The target is a phage tail protein, possibly just one domain of it.

Target sequence: MMGFKFNNVHSSTYGLRVRTVLPPGIPQARYTLVNVIGKDGSYKFFDSYDDMEIIFDVLIEGSKTERRNKVVLIRSWLAGEKDLVIDYDPTTYKAVLEDSDIRDFKNNSEILTLTFKATVSA

Starting minibinder: NEEEEEEEEEELVVQLAQINTALLTLKADGKEDKEELKELIEKAKKLLKELAKKNPELAPIVKEIESKDSDSAAIDAAPKNMLKIIKILSKPQ

Backbone model:
């Protein structure tokens, strides 16, 4: 079963079922390009990498009141920039939750879509 | 009054969730200042005892938290205890 750990707590501890994961892509490197008369092409100076995006679809089950209380707990838990580890991925990311969206699914359940912006932890 | 009591309970749940996150963050940062951590644990116990007045099924959780040998053990148990608390509070009254 797929899951993730944020701030050293695994998603299964809060009874979350991760349905899908959009894993991070290859981060895009930014360069400053310098052209000099008499040189073919440019000098390339590495600046930094862009943030990566990691998206989870999470199933929240329970009564309407239980789901509301779980969302309160999850919002508190996912606050700030913390370590994020995806199951079966040895990489540790520094991630911040950029967006969360919730929609009805089946009886007594909802889908919470979590969008993280992340970099590889140094 | 019933609506007012429900809002008070929701506020206590929010406060407990915030304490849970603060404890986890302190442990993750290696900033286990005994005084700050003890203050947060004591505040959580007080809030949980308030909830237990109207939700007696919470009493075993209060007892479990009070029985922990160390602050580190209490922090490690906190996430699972939060889920148990939410499940108890979410039962129909």
């Amino acid at each position: 079963m797929m899951g993730f750990k944020f701030n050293n707590v695994h998603s299964s501890t809060y009874g979350l079922r991760v349905r899908t994961v959009l894993p991070p892509g290859i981060p895009q490197a930014r360069y400053t390009l310098v052209n000099v008369i008499g040189k073919d092409g440019s000098y390339k100076f590495f600046d930094s990498y862009d943030d990566m995006e990691i998206i989870f679809d999470v199933l929240i089950e329970g009564s309407k009141t239980e789901r509301r209380n779980k969302v309160v707990l999850i919002r508190s838990w996912l606050a700030g920039e913390k370590d994020l580890v995806i199951d079966y991925d040895p990489t540790t990311y520094k991630a911040v939750l950029e967006d969360s969206d919730i929609r009805d699914f089946k009886n007594n359940s909802e889908i919470l879509t979590l969008t993280f912006k992340a970099t590889v932890s140094a | 009054n019933e609506e007012e009591e429900e809002e008070e309970e929701e506020e206590l749940v929010v406060q407990l969730a915030q304490i849970n996150t603060a404890l986890l963050t302190l442990k993750a940062d290696g900033k286990e200042d005994k005084e700050e951590l003890k203050e947060l644990i004591e505040k959580a116990k007080k809030l949980l005892k308030e909830l237990a007045k109207k939700n007696p099924e919470l009493a075993p959780i209060v007892k479990e938290i009070e029985s922990k040998d160390s602050d580190s053990a209490a922090i490690d148990a906190a996430p699972k205890n939060m889920l148990k608390i939410i499940k108890i509070l979410s039962k129909p009254q």

All the structures and binding effects here come from computation, and none has been measured.

## Mutant 1: Leu24→Lys

Leu24, on the binder's first helix, rests against Val9 in a target loop. The Leu24→Lys variant is predicted to bind far less avidly than the starting design, which remains the current lead. The model can no longer place the binder with confidence. Lysine probably puts a charge where the valine needs a nonpolar partner.

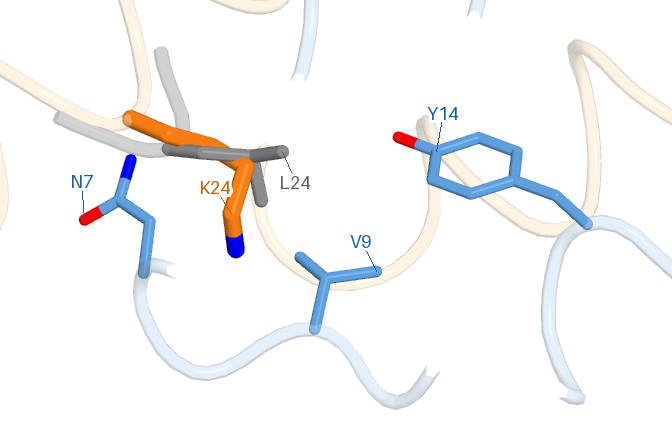
Leu24→Lys near target Asn7, Val9 and Tyr14, with the old side chain gray, the new one orange and target residues blue. These views use one predicted model apiece and draw its polar contacts as dashes; the discussion ignores those that don't recur across predictions.

## Mutant 2: Pro79→Tyr/Lys80→Gln

On the binder's fourth helix, Pro79 sits against target Val9 and Tyr14, while Lys80 only grazes target Thr13. The way I see it, this pair is a large loss for predicted binding. No reliable complex emerges. Tyrosine may be too bulky for the space proline fills, though I can't separate its effect from the glutamine's.

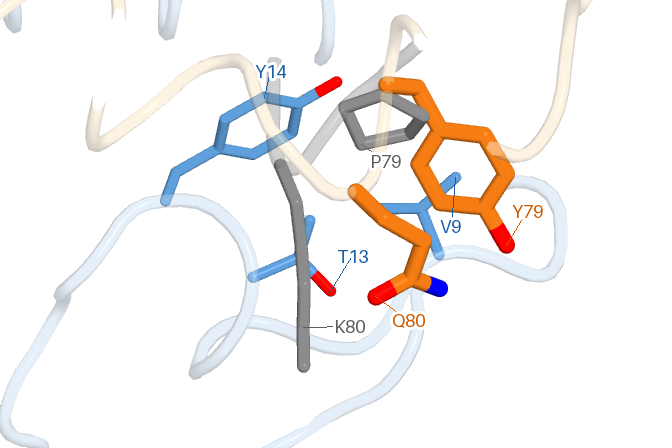
Pro79→Tyr/Lys80→Gln beside target Val9, Thr13 and Tyr14.

## Mutant 3: Thr25→Ser/Ile86→Val

Binder Thr25 hydrogen-bonds to target Asn7 and leans on target Lys82. Binder Ile86, on the fourth helix, lies across Asn69, Lys70 and Leu73 of a target helix. The change hurts predicted binding.

Ser25 keeps the hydrogen bond but loses Lys82, and Val86 no longer reaches Lys70. Binder Ala17 and Thr21 also lose hydrogen bonds to target Ser76, as does binder Asn20 to target Tyr14. Each mutation removes a methyl group, and together they seem to loosen the fit.

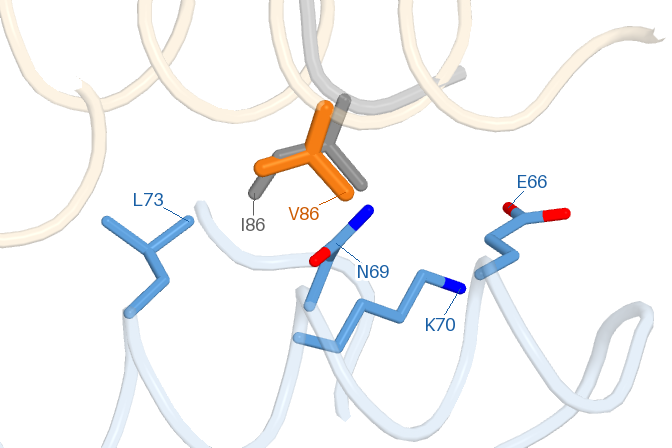
Ile86→Val with target Glu66, Asn69, Lys70 and Leu73.

## Mutant 4: Leu83→Glu

Leu83, on the binder's fourth helix, nestles against target Tyr14. This variant is expected to bind much less avidly than the current lead. Its placement on the target becomes uncertain. Leucine covers an aromatic ring well, whereas a carboxylate would presumably have to shed water there with little in return.

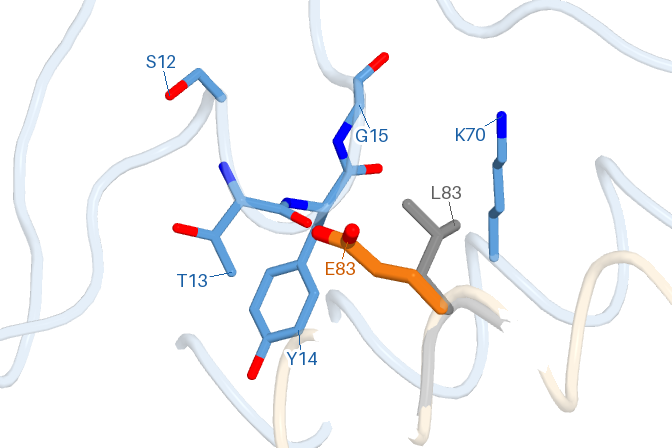
Leu83→Glu overlaid on the earlier design's pose, with target Ser12, Thr13, Tyr14, Gly15 and Lys70.

## Mutant 5: Leu24→Ile

Binder Leu24, the partner of target Val9, is swapped for its isomer. I read this as a gain for predicted binding, and it becomes the current lead.

Ile24 keeps Val9 and also touches target Asn7. Further away, binder Glu10 now lies against target Arg68 as well as forming a salt bridge with it. Isoleucine stays nonpolar, unlike the lysine, and its branch closer to the backbone may suit the shape of this loop.

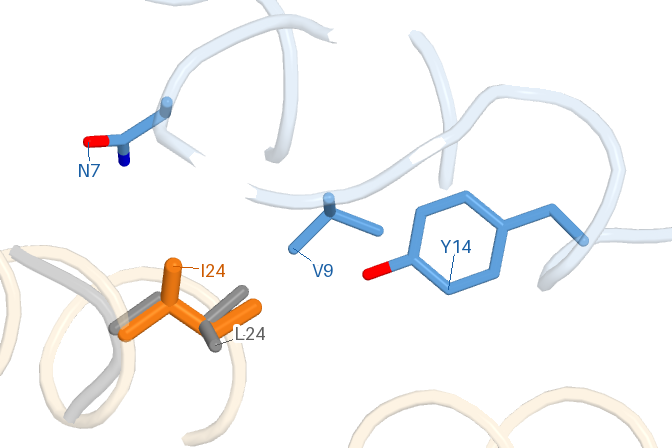
Leu24→Ile near target Asn7, Val9 and Tyr14.

## Mutant 6: Asn20→Met

Asn20, on the binder's first helix, hydrogen-bonds to target Tyr14. The change severely hurts predicted binding. The model finds no convincing way to dock it. Methionine is longer and a poor hydrogen-bond partner, so it probably gives up the polar contact and may crowd the tyrosine too.

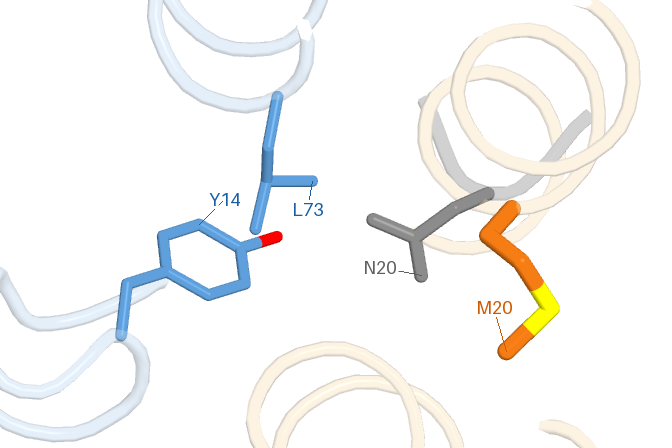
Asn20→Met overlaid on the earlier design's pose, with target Tyr14 and Leu73.

## Mutant 7: Pro60→Ser

Pro60 is on the binder's third helix and has no consistent contact with the target. The variant is predicted to bind more avidly than the current lead, so it takes over, carrying Ile24 with it.

Ser60 stays out of the interface too. Binder Lys87 gains a salt bridge to target Glu66, while binder Ser90 loses touch with target Thr65. Removing a proline might let the helices settle differently, but the contacts don't really explain the result.

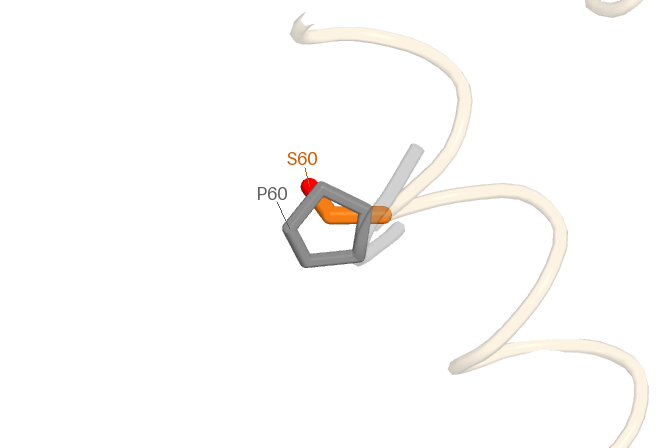
Pro60→Ser, with no target residue close enough to draw.

## Mutant 8: Glu10→Asp/Leu89→Phe

Glu10, on the binder's first helix, lies along target Arg68 and pairs with its charge. Binder Leu89, on the fourth, just brushes target Thr65 and Asn69. To my eye, the pair is a major loss for modelled binding. There is no dependable pose to inspect. Aspartate may be too short to engage the arginine, phenylalanine may crowd the edge of the interface, or both.

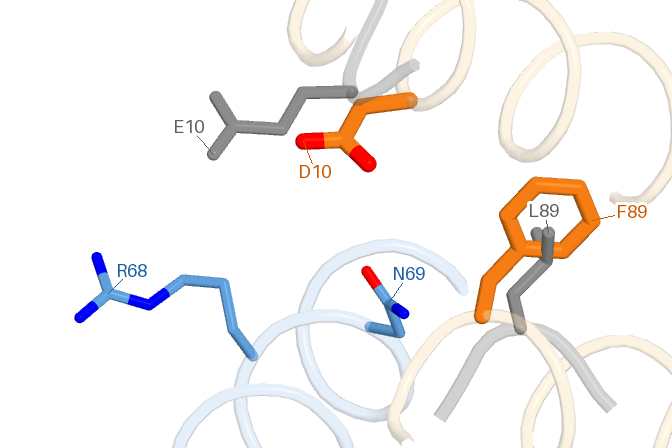
Glu10→Asp/Leu89→Phe beside target Arg68 and Asn69.

## Mutant 9: Asn20→Ser/Ile86→Val

Binder Asn20 supplies the hydrogen bond to target Tyr14, and binder Ile86 spans target Asn69, Lys70 and Leu73. This change is predicted to hurt binding.

Ser20 makes no lasting contact, and Val86 keeps only Asn69. Serine is polar but apparently too short to reach the tyrosine. Both mutants containing Val86 lose Lys70 and fare worse, which suggests that isoleucine's reach matters, although neither tests it alone.

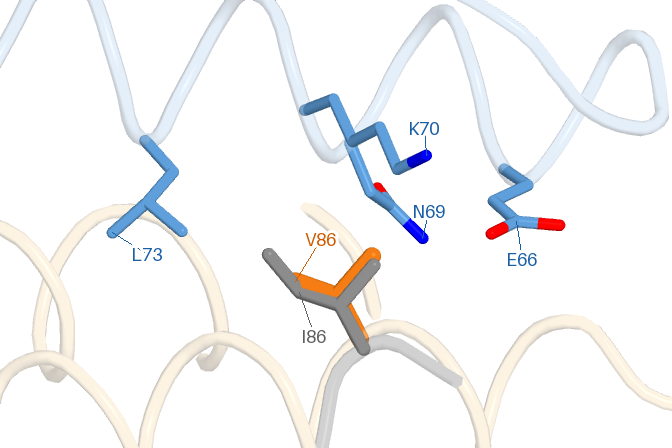
Ile86→Val among target Glu66, Asn69, Lys70 and Leu73.

## Mutant 10: Ile24→Val

Binder Ile24 touches both Asn7 and Val9 in the target loop. The variant is expected to bind about as well as the current lead, which keeps its isoleucine.

Val24 holds the same contacts, and binder Glu6 picks up a salt bridge to target Arg68. Valine and isoleucine both branch at the beta carbon, so that nonpolar shape appears to count for more here than length.

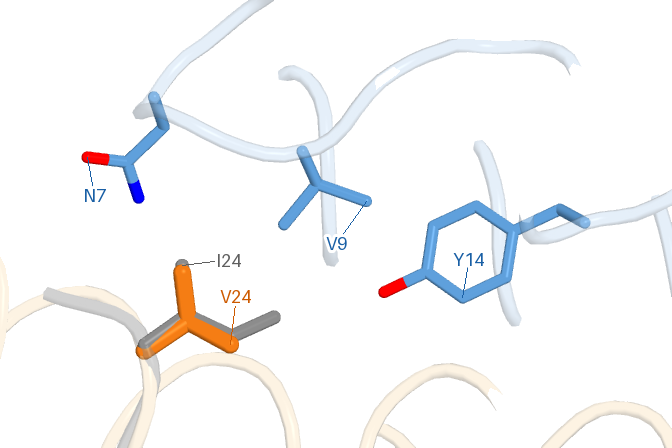
Ile24→Val near target Asn7, Val9 and Tyr14.

## Mutant 11: Pro79→Tyr/Met82→Thr

Binder Pro79 abuts target Val9 and Tyr14, and binder Met82, a turn further along the fourth helix, contacts target Leu73. As I see it, the pair is a heavy loss for predicted binding. The binder has no well-defined position on the target. Tyr79 is again a suspect, but the short, polar threonine could also leave Leu73 poorly covered.

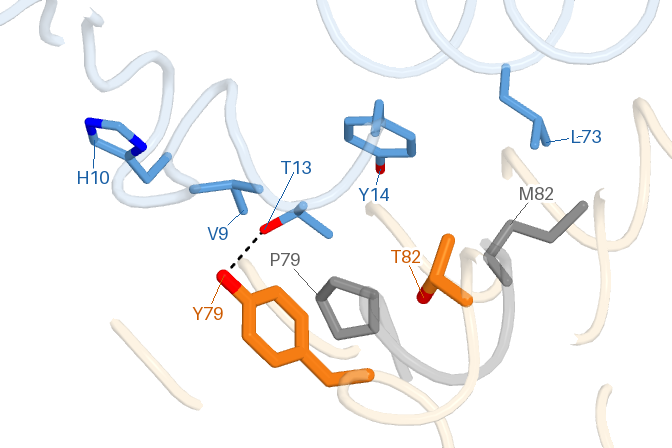
Pro79→Tyr/Met82→Thr with target Val9, His10, Thr13, Tyr14 and Leu73.

## Mutant 12: Ser90→Lys

Ser90, near the end of the binder's fourth helix, sits against target Glu66 and hydrogen-bonds to its backbone. The change badly hurts computed binding. No trustworthy complex is predicted, even though lysine beside glutamate looks attractive on paper. A close approach to the backbone probably suits a small hydroxyl side chain and leaves little room for a long one.

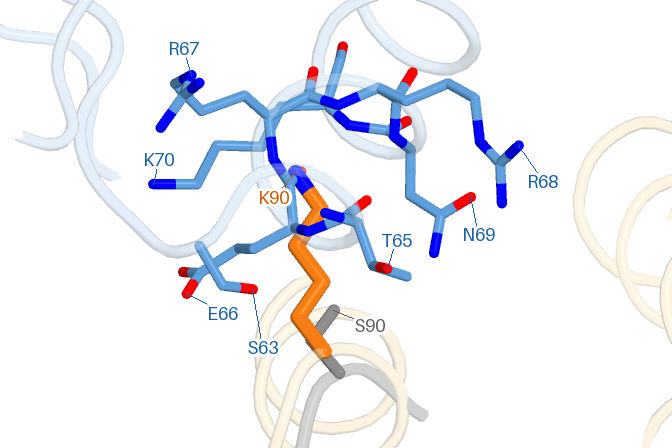
Ser90→Lys overlaid on the earlier design's pose, with target Ser63 and Thr65 through Lys70.

## Mutant 13: Pro79→Phe/Leu89→Tyr

Binder Pro79 meets target Val9 and Tyr14, while binder Leu89 skims target Thr65 and Asn69. This variant is predicted to bind far less avidly than the current lead. The model cannot settle on a binding mode. Every mutant with an aromatic ring at binder position 79 or 89 has ended this way, which suggests crowding, though each carries a second mutation.

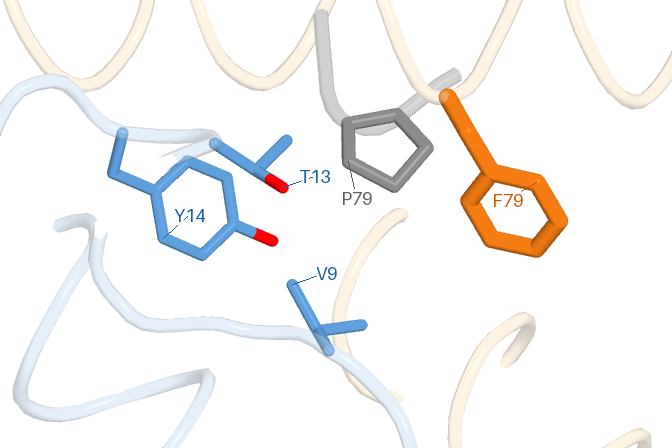
Pro79→Phe overlaid on the earlier design's pose, with target Val9, Thr13 and Tyr14.

## Mutant 14: Glu10→Tyr/Thr21→Ala

Binder Glu10 lies against target Arg68 in a salt bridge. Thr21, also on the binder's first helix, presses on target Ser76 and hydrogen-bonds to it, as well as to the target backbone at Ser76 and Trp77. I see this pair as a large gain for predicted binding. It becomes the current lead, with Ile24 and Ser60 retained.

Tyr10 lies against both Arg68 and Val72 of the target, and binder Glu7 takes over the salt bridge. Ala21 still touches Ser76 without the hydrogen bonds, and binder Ala17 loses its backbone hydrogen bond to that serine. Binder Ile86 adds contact with target Glu66.

The ring plausibly covers more nonpolar surface, while alanine may let the helix sit snugly. I can't assign the credit to either alone.

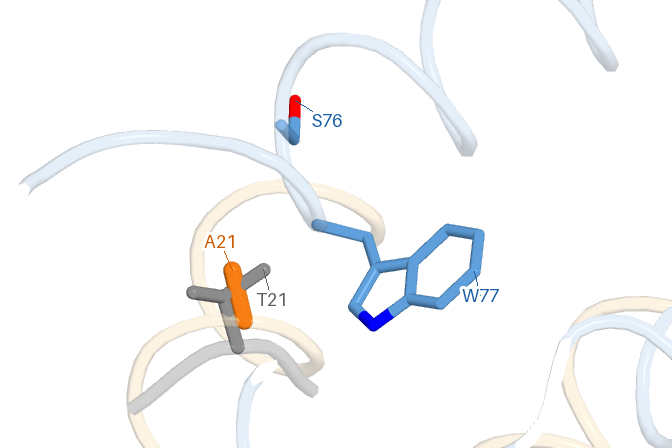
Thr21→Ala beside target Ser76 and Trp77.

## Mutant 15: Glu7→Asp/Ala21→Val

Binder Glu7 forms the salt bridge to target Arg68, and binder Ala21 rests on target Ser76. The change is expected to hurt binding considerably.

Asp7 has no stable target contact. Val21 touches target Trp77 as well as Ser76, but binder Ala17 loses target Leu73, and binder Ile86 loses target Glu66. Aspartate probably falls short of the arginine. Valine may also prop the helix away, with threonine's bulk but none of its hydrogen bonding.

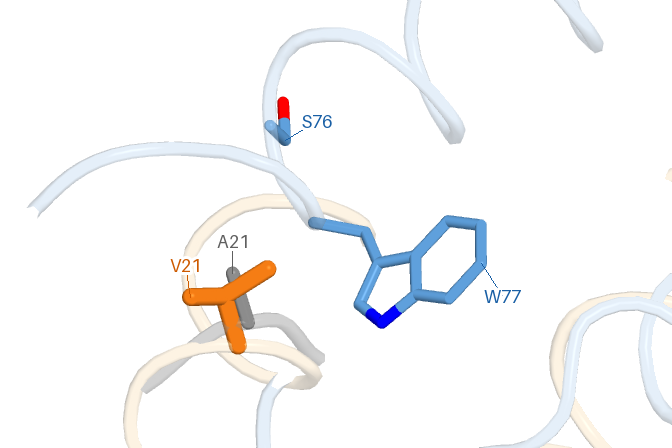
Ala21→Val beside target Ser76 and Trp77.

## Mutant 16: Glu7→Gly/Tyr10→Ile

Binder Glu7 and Tyr10 both engage target Arg68, and the tyrosine also covers target Val72. This variant is predicted to bind much less avidly than the current lead.

Gly7 makes no consistent contact, and Ile10 touches target Asn69 instead. Binder Val13, Val14 and Ala17 lose target Asn69, Val72 and Leu73, respectively. New hydrogen bonds, from binder Ala21's backbone to target Asn7 and binder Ser90 to target Asn69, don't compensate. With neither mutated position holding Arg68, the first helix seems to shift, and glycine may also destabilize it.

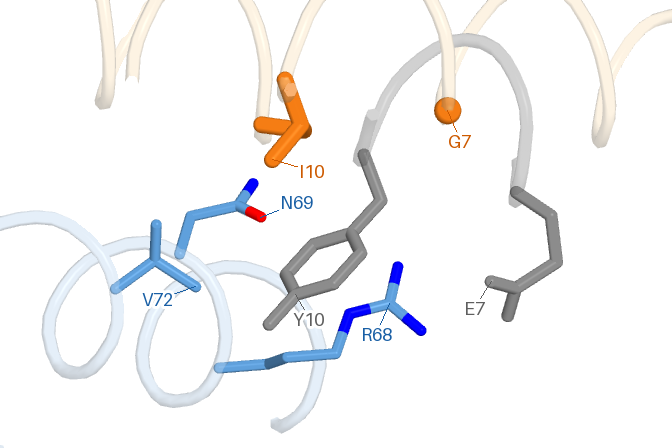
Glu7→Gly/Tyr10→Ile with target Arg68, Asn69 and Val72.

## What this target wants

The best design overall is mutant 14, which carries Glu10→Tyr/Thr21→Ala/Leu24→Ile/Pro60→Ser. It is predicted to bind far better than the starting design, with a confidently modelled interface.

Final sequence: NEEEEEEEEYELVVQLAQINAALITLKADGKEDKEELKELIEKAKKLLKELAKKNPELASIVKEIESKDSDSAAIDAAPKNMLKIIKILSKPQ

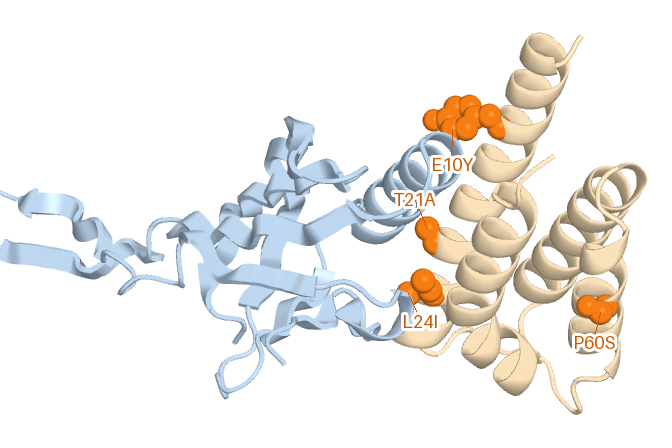
The final complex, with the target pale blue, the binder pale orange and side chains that differ from the start as orange spheres.

The binder's first and fourth helices carry the interface. At target Arg68 and Val72, the predictions favor binder Tyr10 with Glu7 supplying the charge, in combination with a small Ala21 against target Ser76. Between these sites, binder Val13, Val14 and Ala17 line the target helix. Binder Ile86 and Met82 cover target Leu73, so keep their long nonpolar side chains.

Around target Tyr14, the predictions favor a hydrogen bond from binder Asn20, nonpolar cover from Leu83 and a compact Pro79. The target's Asn7 and Val9 loop suits isoleucine or valine at binder position 24, with Thr25 hydrogen-bonding to that asparagine. Binder Ser90 is best left small against target Glu66, and Ser60 is favored for reasons that remain unclear.

The clearest things to avoid on the binder are lysine at 24 or 90, glutamate at 83 and methionine at 20. The evidence comes only from paired mutations, but the predictions also argue against aromatic rings at 79 or 89, valine at 21, and shorter side chains at 7, 10, 20, 25, 82 or 86.